The target was a DUF3781 domain-containing protein.

Target sequence: MEDKQILLDNIDKVHTTEMGIDRIKKNLKIVTEDVVAYCINKILDKNCNIYKQGKNWYCEVENIKITINSYSYTIITVHIVK

Starting antibody Fv, with its heavy chain (HC) and light chain (LC) each numbered sequentially: VH: QVQLVQSGAEVKKPGASVKVSCKASGYNFLFEFLHWVRQAPGQGLEWMGRIVPMWEQAKYAPRLQDRVTMTRDTSTSTVYMELSSLRSEDTAVYYCARLNFRPPDQRSYWGQGTTVTVSS VL: DVVMTQSPLSLPVTLGQPASISCKSSQSLLPNRGITRLNWFQQRPGQSPRRLIYEISNRVSGVPDRFSGSGSGTDFTLKISRVEAEDVGVYYCMQSTYFPFTFGQGTRLEIK

Structure prediction before any mutation:
Amino acid sequence: MEDKQILLDNIDKVHTTEMGIDRIKKNLKIVTEDVVAYCINKILDKNCNIYKQGKNWYCEVENIKITINSYSYTIITVHIVK
Amino acid sequence: QVQLVQSGAEVKKPGASVKVSCKASGYNFLFEFLHWVRQAPGQGLEWMGRIVPMWEQAKYAPRLQDRVTMTRDTSTSTVYMELSSLRSEDTAVYYCARLNFRPPDQRSYWGQGTTVTVSS
Amino acid sequence: DVVMTQSPLSLPVTLGQPASISCKSSQSLLPNRGITRLNWFQQRPGQSPRRLIYEISNRVSGVPDRFSGSGSGTDFTLKISRVEAEDVGVYYCMQSTYFPFTFGQGTRLEIK
């Protein structure tokens, strides 16, 4: 299980930028102290569908989609999917 | 205030097991990974592993993975580290730590340490 | 496992003088376009460790600006511009780029 397991094995590396923190809070409308920890726990959910396309992993769980750069493990975007 | 309070010192015989607790307060326990790091007398630090409390999911240093188990109790905000088949070289101070490798909060928070002595 | 090798292991320093600690990794800590997670920790006598530096050169909030980190790839350095009495202790580099996370052996800084 190639791409999924690579992300999961390296989950501790997942991070974002200061601007990314604000963007994630706005897009998800959440008030948690640590939006990255929130995202990591969503990625670790057994129901999270993880696949790689191009340079990015995409993690889909519940009604959210998390996009992560596969080289830097940077959360690029998180948004609600309808 | 983030606070990690560990259980008291233990004296064990070779072959026994030890279970050290680390009670967290001052933050959302489920959202932060907790790490275990040990330090033998006069020696350096050794990373043992870390647990994701939300899912009770752990990763262990390969040389310890056969003997270490990390668990948690969500109702008491406590993580546990159990080390089995103890040997004299397991004599050390065991620390739990909240280590954040993400911006913006890169501060580390450490328990006071738990001395485990393994002697015949 | 990535082996982290520190030098010197013992560092006696005169108060007010600079100190420099080297840390070398057995493989590059610069993943392709990624972030190098090279940390420095301080352990004062009788205390738990605390992190001083993250991502090679960034000081943790509250750490004095006399501490600085630098380096890349496999070679990293912690510098203290003017050693104070409170700086006595053991300094560890630690990489968290690759599993398992690994520490250097430590450098004991003492006032001579």

Nothing was measured in a laboratory: the structures were predicted, and each effect was judged by a calculation on the modelled interface.

The first mutant, HC V52Y, was favored by the calculation and became the incumbent. In CDR-H2, valine had rested against target L44, whereas tyrosine reached both L44 and N41. Nearby, HC W55 gained packing and a hydrogen bond with target N41, and HC Q57 bonded to the backbone of target L44, although some other contacts were lost. The larger side chain probably helped the loop cover this target helix.

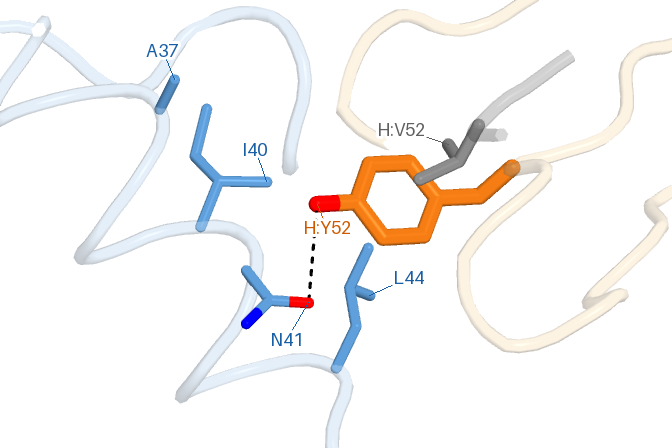
HC V52Y is shown with the old side chain in gray, the new one in orange, and target A37, I40, N41 and L44 in blue. Only one of the repeated predictions is pictured each time, with dashes for its possible hydrogen bonds; the text counts only contacts that most of the models share.

LC R37Y, in CDR-L1, made little difference to the calculation and was not kept. Tyrosine lay against target K13 as arginine had, suggesting that either large side chain could supply this contact. Elsewhere, HC R102 gained packing with target K13 and H15 but lost its salt bridge to D34.

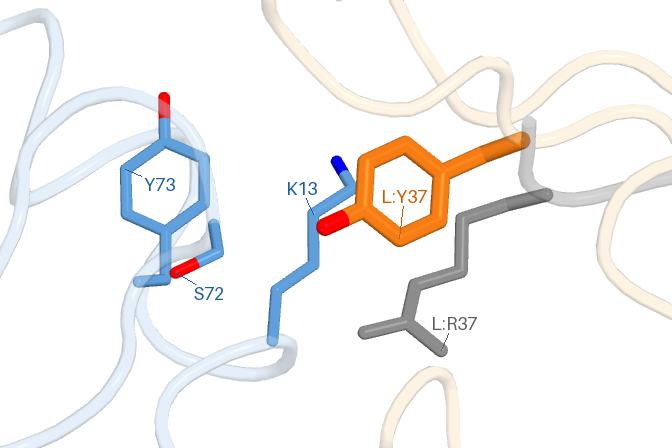
LC R37Y is shown with target K13, S72 and Y73.

The substitution LC F101Y, in CDR-L3, was favored and carried forward. Phenylalanine had only grazed target D12, but tyrosine hydrogen-bonded to both D12 and K13. The binder also shifted, bringing HC F33 and HC R50 against target D12 and drawing HC Y52 off target N41 and L44. The added hydroxyl plausibly suited this charged patch better than a bare ring.

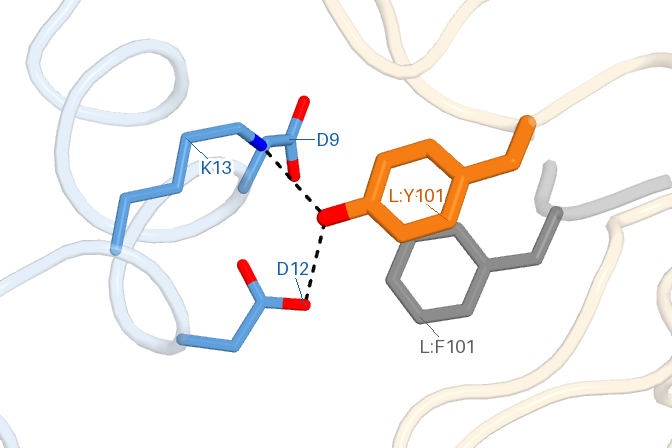
LC F101Y is shown with target D9, D12 and K13.

HC F33R was strongly disfavored. The CDR-H1 phenylalanine had packed against target I11 and D12, and with arginine the binder could not be placed reliably. A nearby aspartate might seem to invite a positive charge, but the flat, nonpolar ring apparently mattered more.

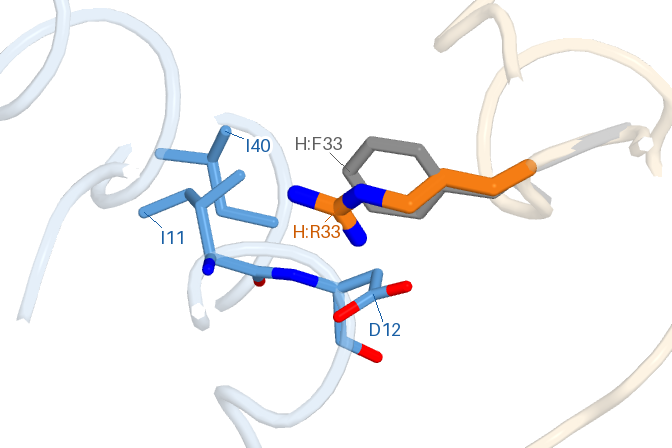
HC F33R is laid onto the incumbent's pose beside target I11, D12 and I40.

LC R37S was disfavored by the calculation. Serine removed a close approach of like charges between arginine and target K13, but it scarcely reached that lysine. Since tyrosine had earlier preserved the packing at no evident cost, this position seemed to need bulk more than any particular charge.

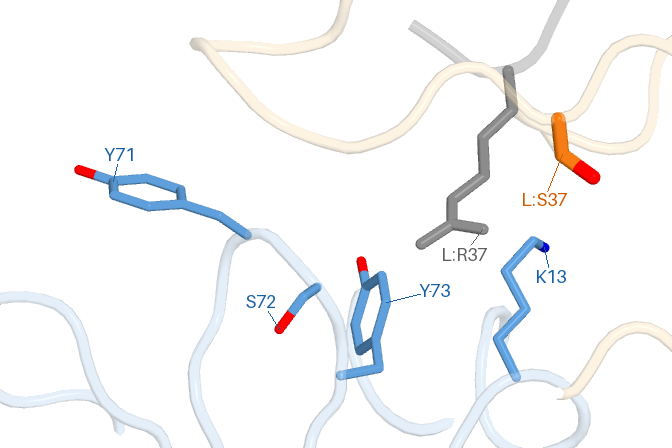
LC R37S is shown with target K13, Y71, S72 and Y73.

With LC S96R, in CDR-L3, the result was essentially unchanged, and the incumbent stood. Serine had used its backbone to hydrogen-bond to target K13. Arginine instead formed a salt bridge with target D12 and bonded to its backbone, while the binder moved and HC F33 lost its packing on that residue. The gains and losses may have cancelled.

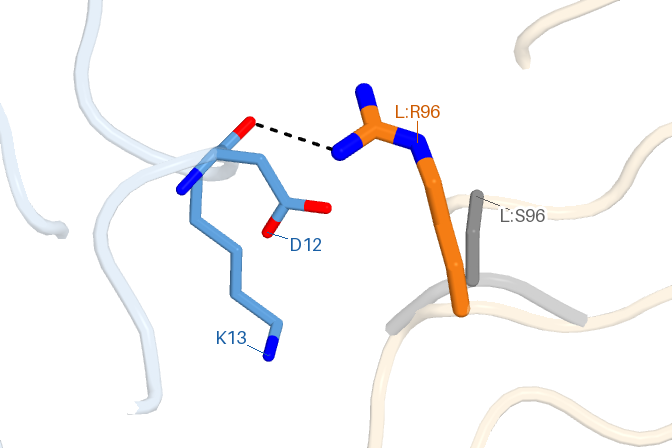
LC S96R is shown with target D12 and K13, with the old binder laid onto the new pose.

HC F33H proved strongly disfavored. Where phenylalanine had sat against target I11 and D12, histidine only brushed I11 and L44, and HC R50 also lost its packing on target D12. A smaller, more polar ring was apparently a poor substitute for the phenyl group.

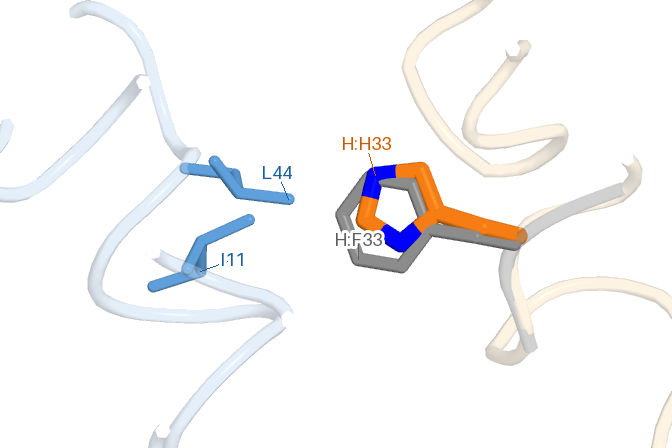
HC F33H is shown with target I11 and L44, with the old binder laid onto the new pose.

At the same position, HC F33V was disfavored. Valine kept the contact with target D12 but not with I11, and the salt bridge from HC R50 to target D12 disappeared. Hydrophobic character alone seemed insufficient without the reach of the ring.

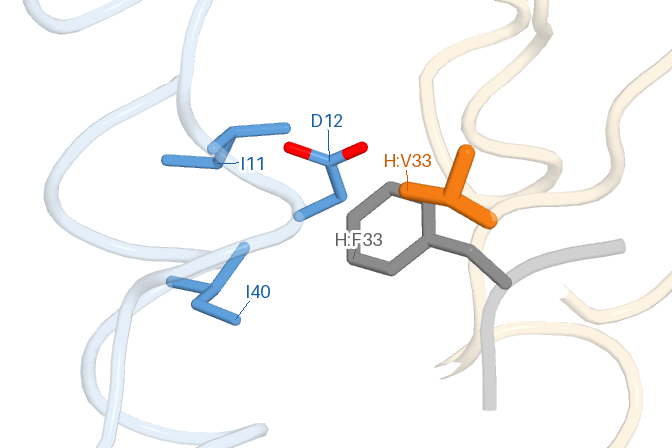
HC F33V is shown with target I11, D12 and I40.

LC P31R was favored by the calculation, and this mutant became the incumbent. The CDR-L1 proline had made no consistent contact with the target, whereas arginine lay against target I6. No salt bridge appeared, so the benefit may have come from the long side chain offering its nonpolar portion to isoleucine.

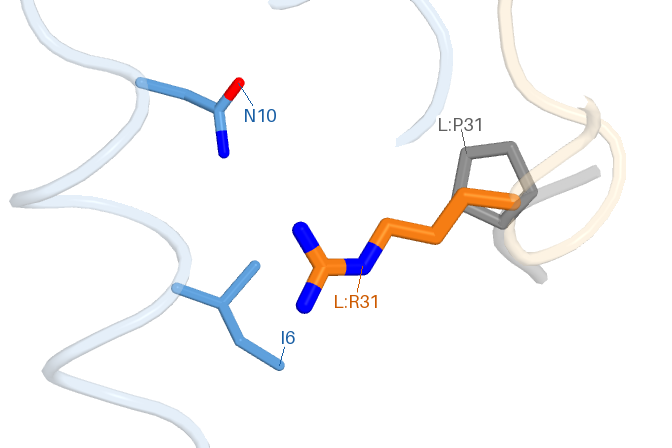
LC P31R is shown with target I6 and N10.

Further along that loop, LC G34L was strongly disfavored. Glycine had made only glancing contact with target Y71, and leucine packed against it, so the contacts did not explain the result. One possibility was that the loop needed a backbone shape that glycine adopts more easily.

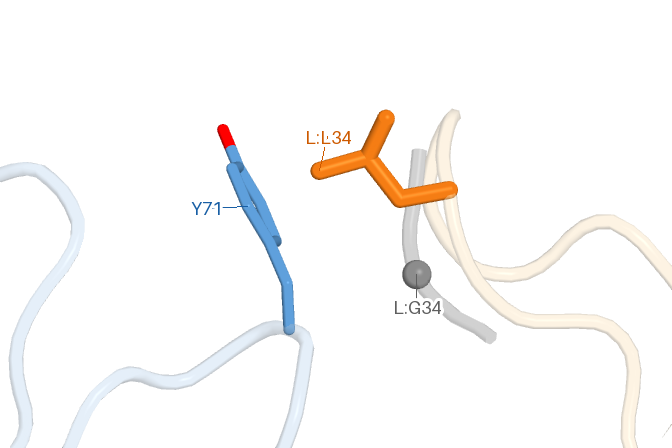
LC G34L is shown with target Y71, with the old binder laid onto the new pose.

In CDR-H3, HC R102L was heavily disfavored by the calculation. Arginine had stretched along target D12, K13, V14 and H15 and hydrogen-bonded to the V14 backbone. The mutant gave no dependable model of the complex. Leucine is shorter and has no side-chain donor, so it presumably could replace neither role.

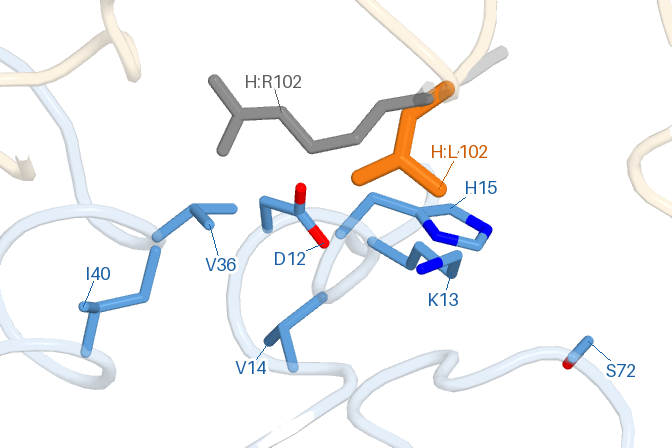
HC R102L is laid onto the incumbent's pose beside target D12, K13, V14, H15, V36, I40 and S72.

The mutant HC F33W was strongly disfavored. Its position on the target was uncertain, leaving no new contacts to interpret. Tryptophan retains aromatic character, but its double ring may have been too large for the space that phenylalanine occupied beside target I11 and D12.

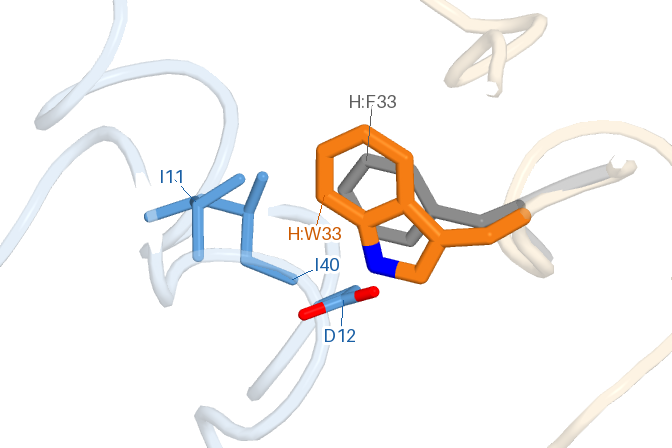
HC F33W is laid onto the incumbent's pose beside target I11, D12 and I40.

LC F99A was about neutral and was not adopted. Both phenylalanine and alanine at this CDR-L3 position touched target D9. Because the contact survived removal of the ring, the ring itself probably contributed little.

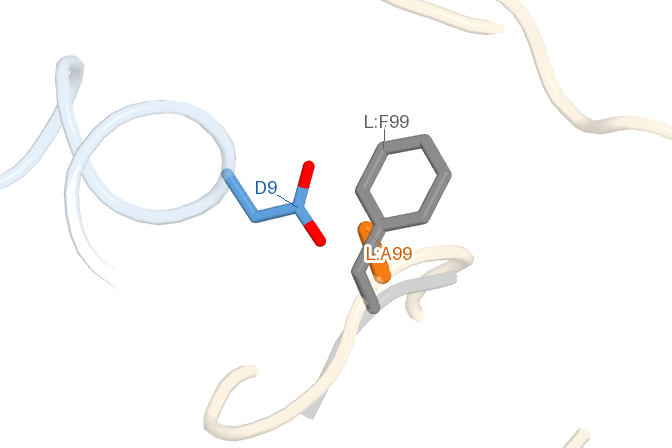
LC F99A is shown with target D9.

HC F101D, in CDR-H3, was strongly disfavored. Phenylalanine had leaned on target K13, and with aspartate no reliable arrangement of the complex emerged. Although aspartate can pair with lysine, the ring may have been needed to cover the lysine's hydrocarbon stem or to support the loop carrying HC R102.

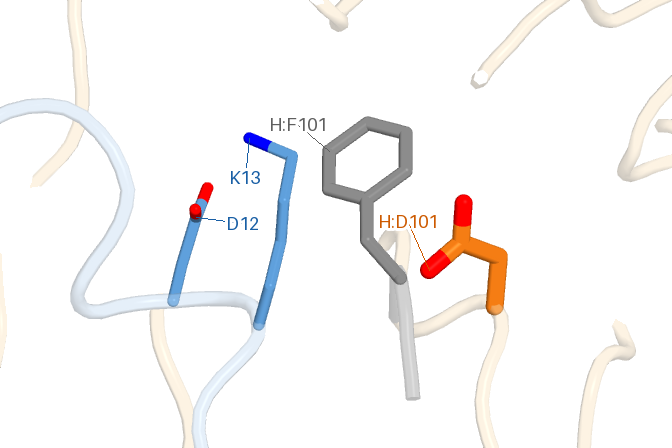
HC F101D is laid onto the incumbent's pose beside target D12 and K13.

LC R33F left the calculated result much as it was, so arginine stayed. This CDR-L1 residue had only skimmed target Y71, and phenylalanine found no lasting contact. The position appeared to be peripheral, with little to lose.

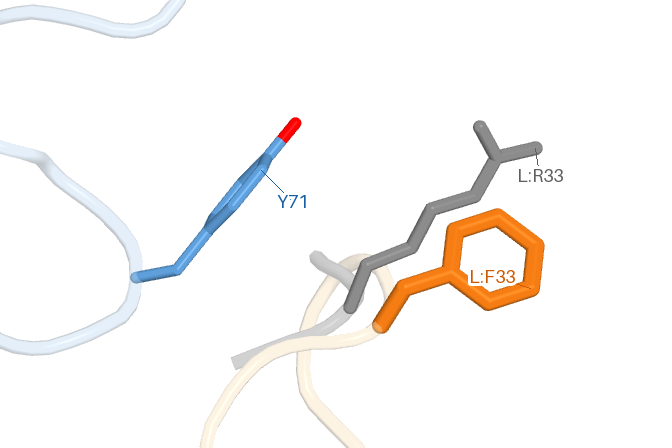
LC R33F is shown with target Y71.

HC F33V, tried again on the incumbent that now carried LC P31R, was strongly disfavored. Valine again touched target D12 without I11. HC R50 lost both its salt bridge and its packing with target D12, and HC R102 came away from that residue too. This wider disturbance might account for the larger penalty, and it suggested that HC F33 helped organize the contacts around the aspartate.

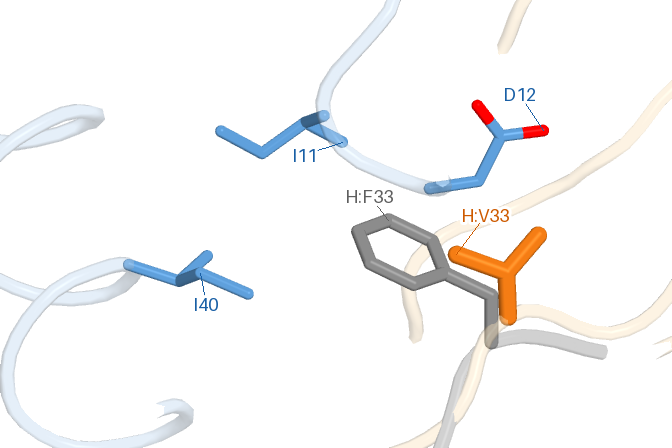
HC F33V is shown with target I11, D12 and I40.

The substitution HC R102K was strongly disfavored by the calculation. Lysine kept the positive charge, yet the binder could no longer be positioned with confidence. Taken with the leucine mutant, this implied that the fit along target D12 to H15 depended on arginine's reach and its flat, hydrogen-bonding guanidinium group.

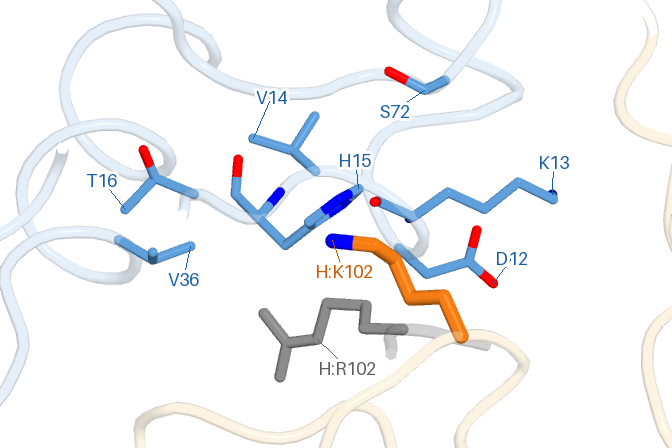
HC R102K is laid onto the incumbent's pose beside target D12, K13, V14, H15, T16, V36 and S72.

HC W55L, in CDR-H2, was favored and retained. Tryptophan had packed against target N41 and hydrogen-bonded to it. Leucine gave up that bond but contacted both N41 and L44, and the nonpolar fit between the two leucines may have outweighed the loss.

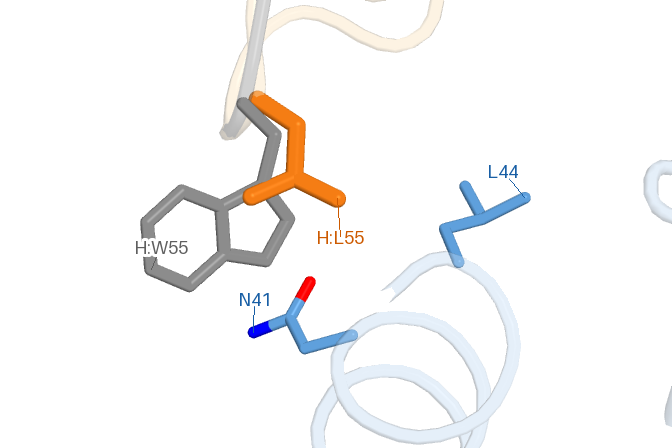
HC W55L is shown with target N41 and L44.

The best design overall therefore carried HC V52Y + HC W55L + LC P31R + LC F101Y. The calculation strongly favored it over the start, and its interface was predicted with confidence.

Final sequence: VH: QVQLVQSGAEVKKPGASVKVSCKASGYNFLFEFLHWVRQAPGQGLEWMGRIYPMLEQAKYAPRLQDRVTMTRDTSTSTVYMELSSLRSEDTAVYYCARLNFRPPDQRSYWGQGTTVTVSS VL: DVVMTQSPLSLPVTLGQPASISCKSSQSLLRNRGITRLNWFQQRPGQSPRRLIYEISNRVSGVPDRFSGSGSGTDFTLKISRVEAEDVGVYYCMQSTYFPYTFGQGTRLEIK

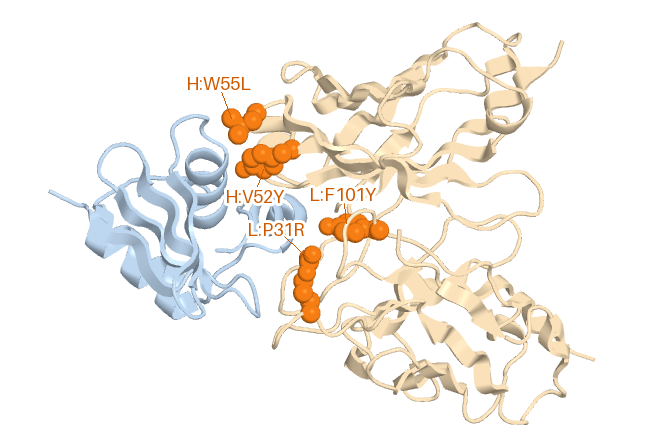
The final complex is shown with the target in pale blue, the binder in pale orange, and the side chains that differ from the start as orange spheres.

Above all, the predictions favored a binder that closely surrounded target I11 to H15. That meant phenylalanine at HC 33 against target I11 and D12, arginine at HC 102 along target D12 to H15, and tyrosine at LC 101 to hydrogen-bond with target D12 and K13. Beside target K13, they preferred phenylalanine to aspartate at HC 101 and a large side chain at LC 37. HC R50 and HC K59 formed modelled salt bridges to target D12 and D9, respectively, though neither was varied.

Around this core, the predictions favored tyrosine at HC 52, which finally lay against target I40, leucine at HC 55 against target N41 and L44, and arginine at LC 31 reaching target I6. LC 33, LC 96 and LC 99 each tolerated the one substitution tried. The changes to avoid were smaller, larger or more polar replacements for HC F33, leucine or even lysine for HC R102, an acid at HC 101, a short side chain at LC 37, and leucine in place of LC G34.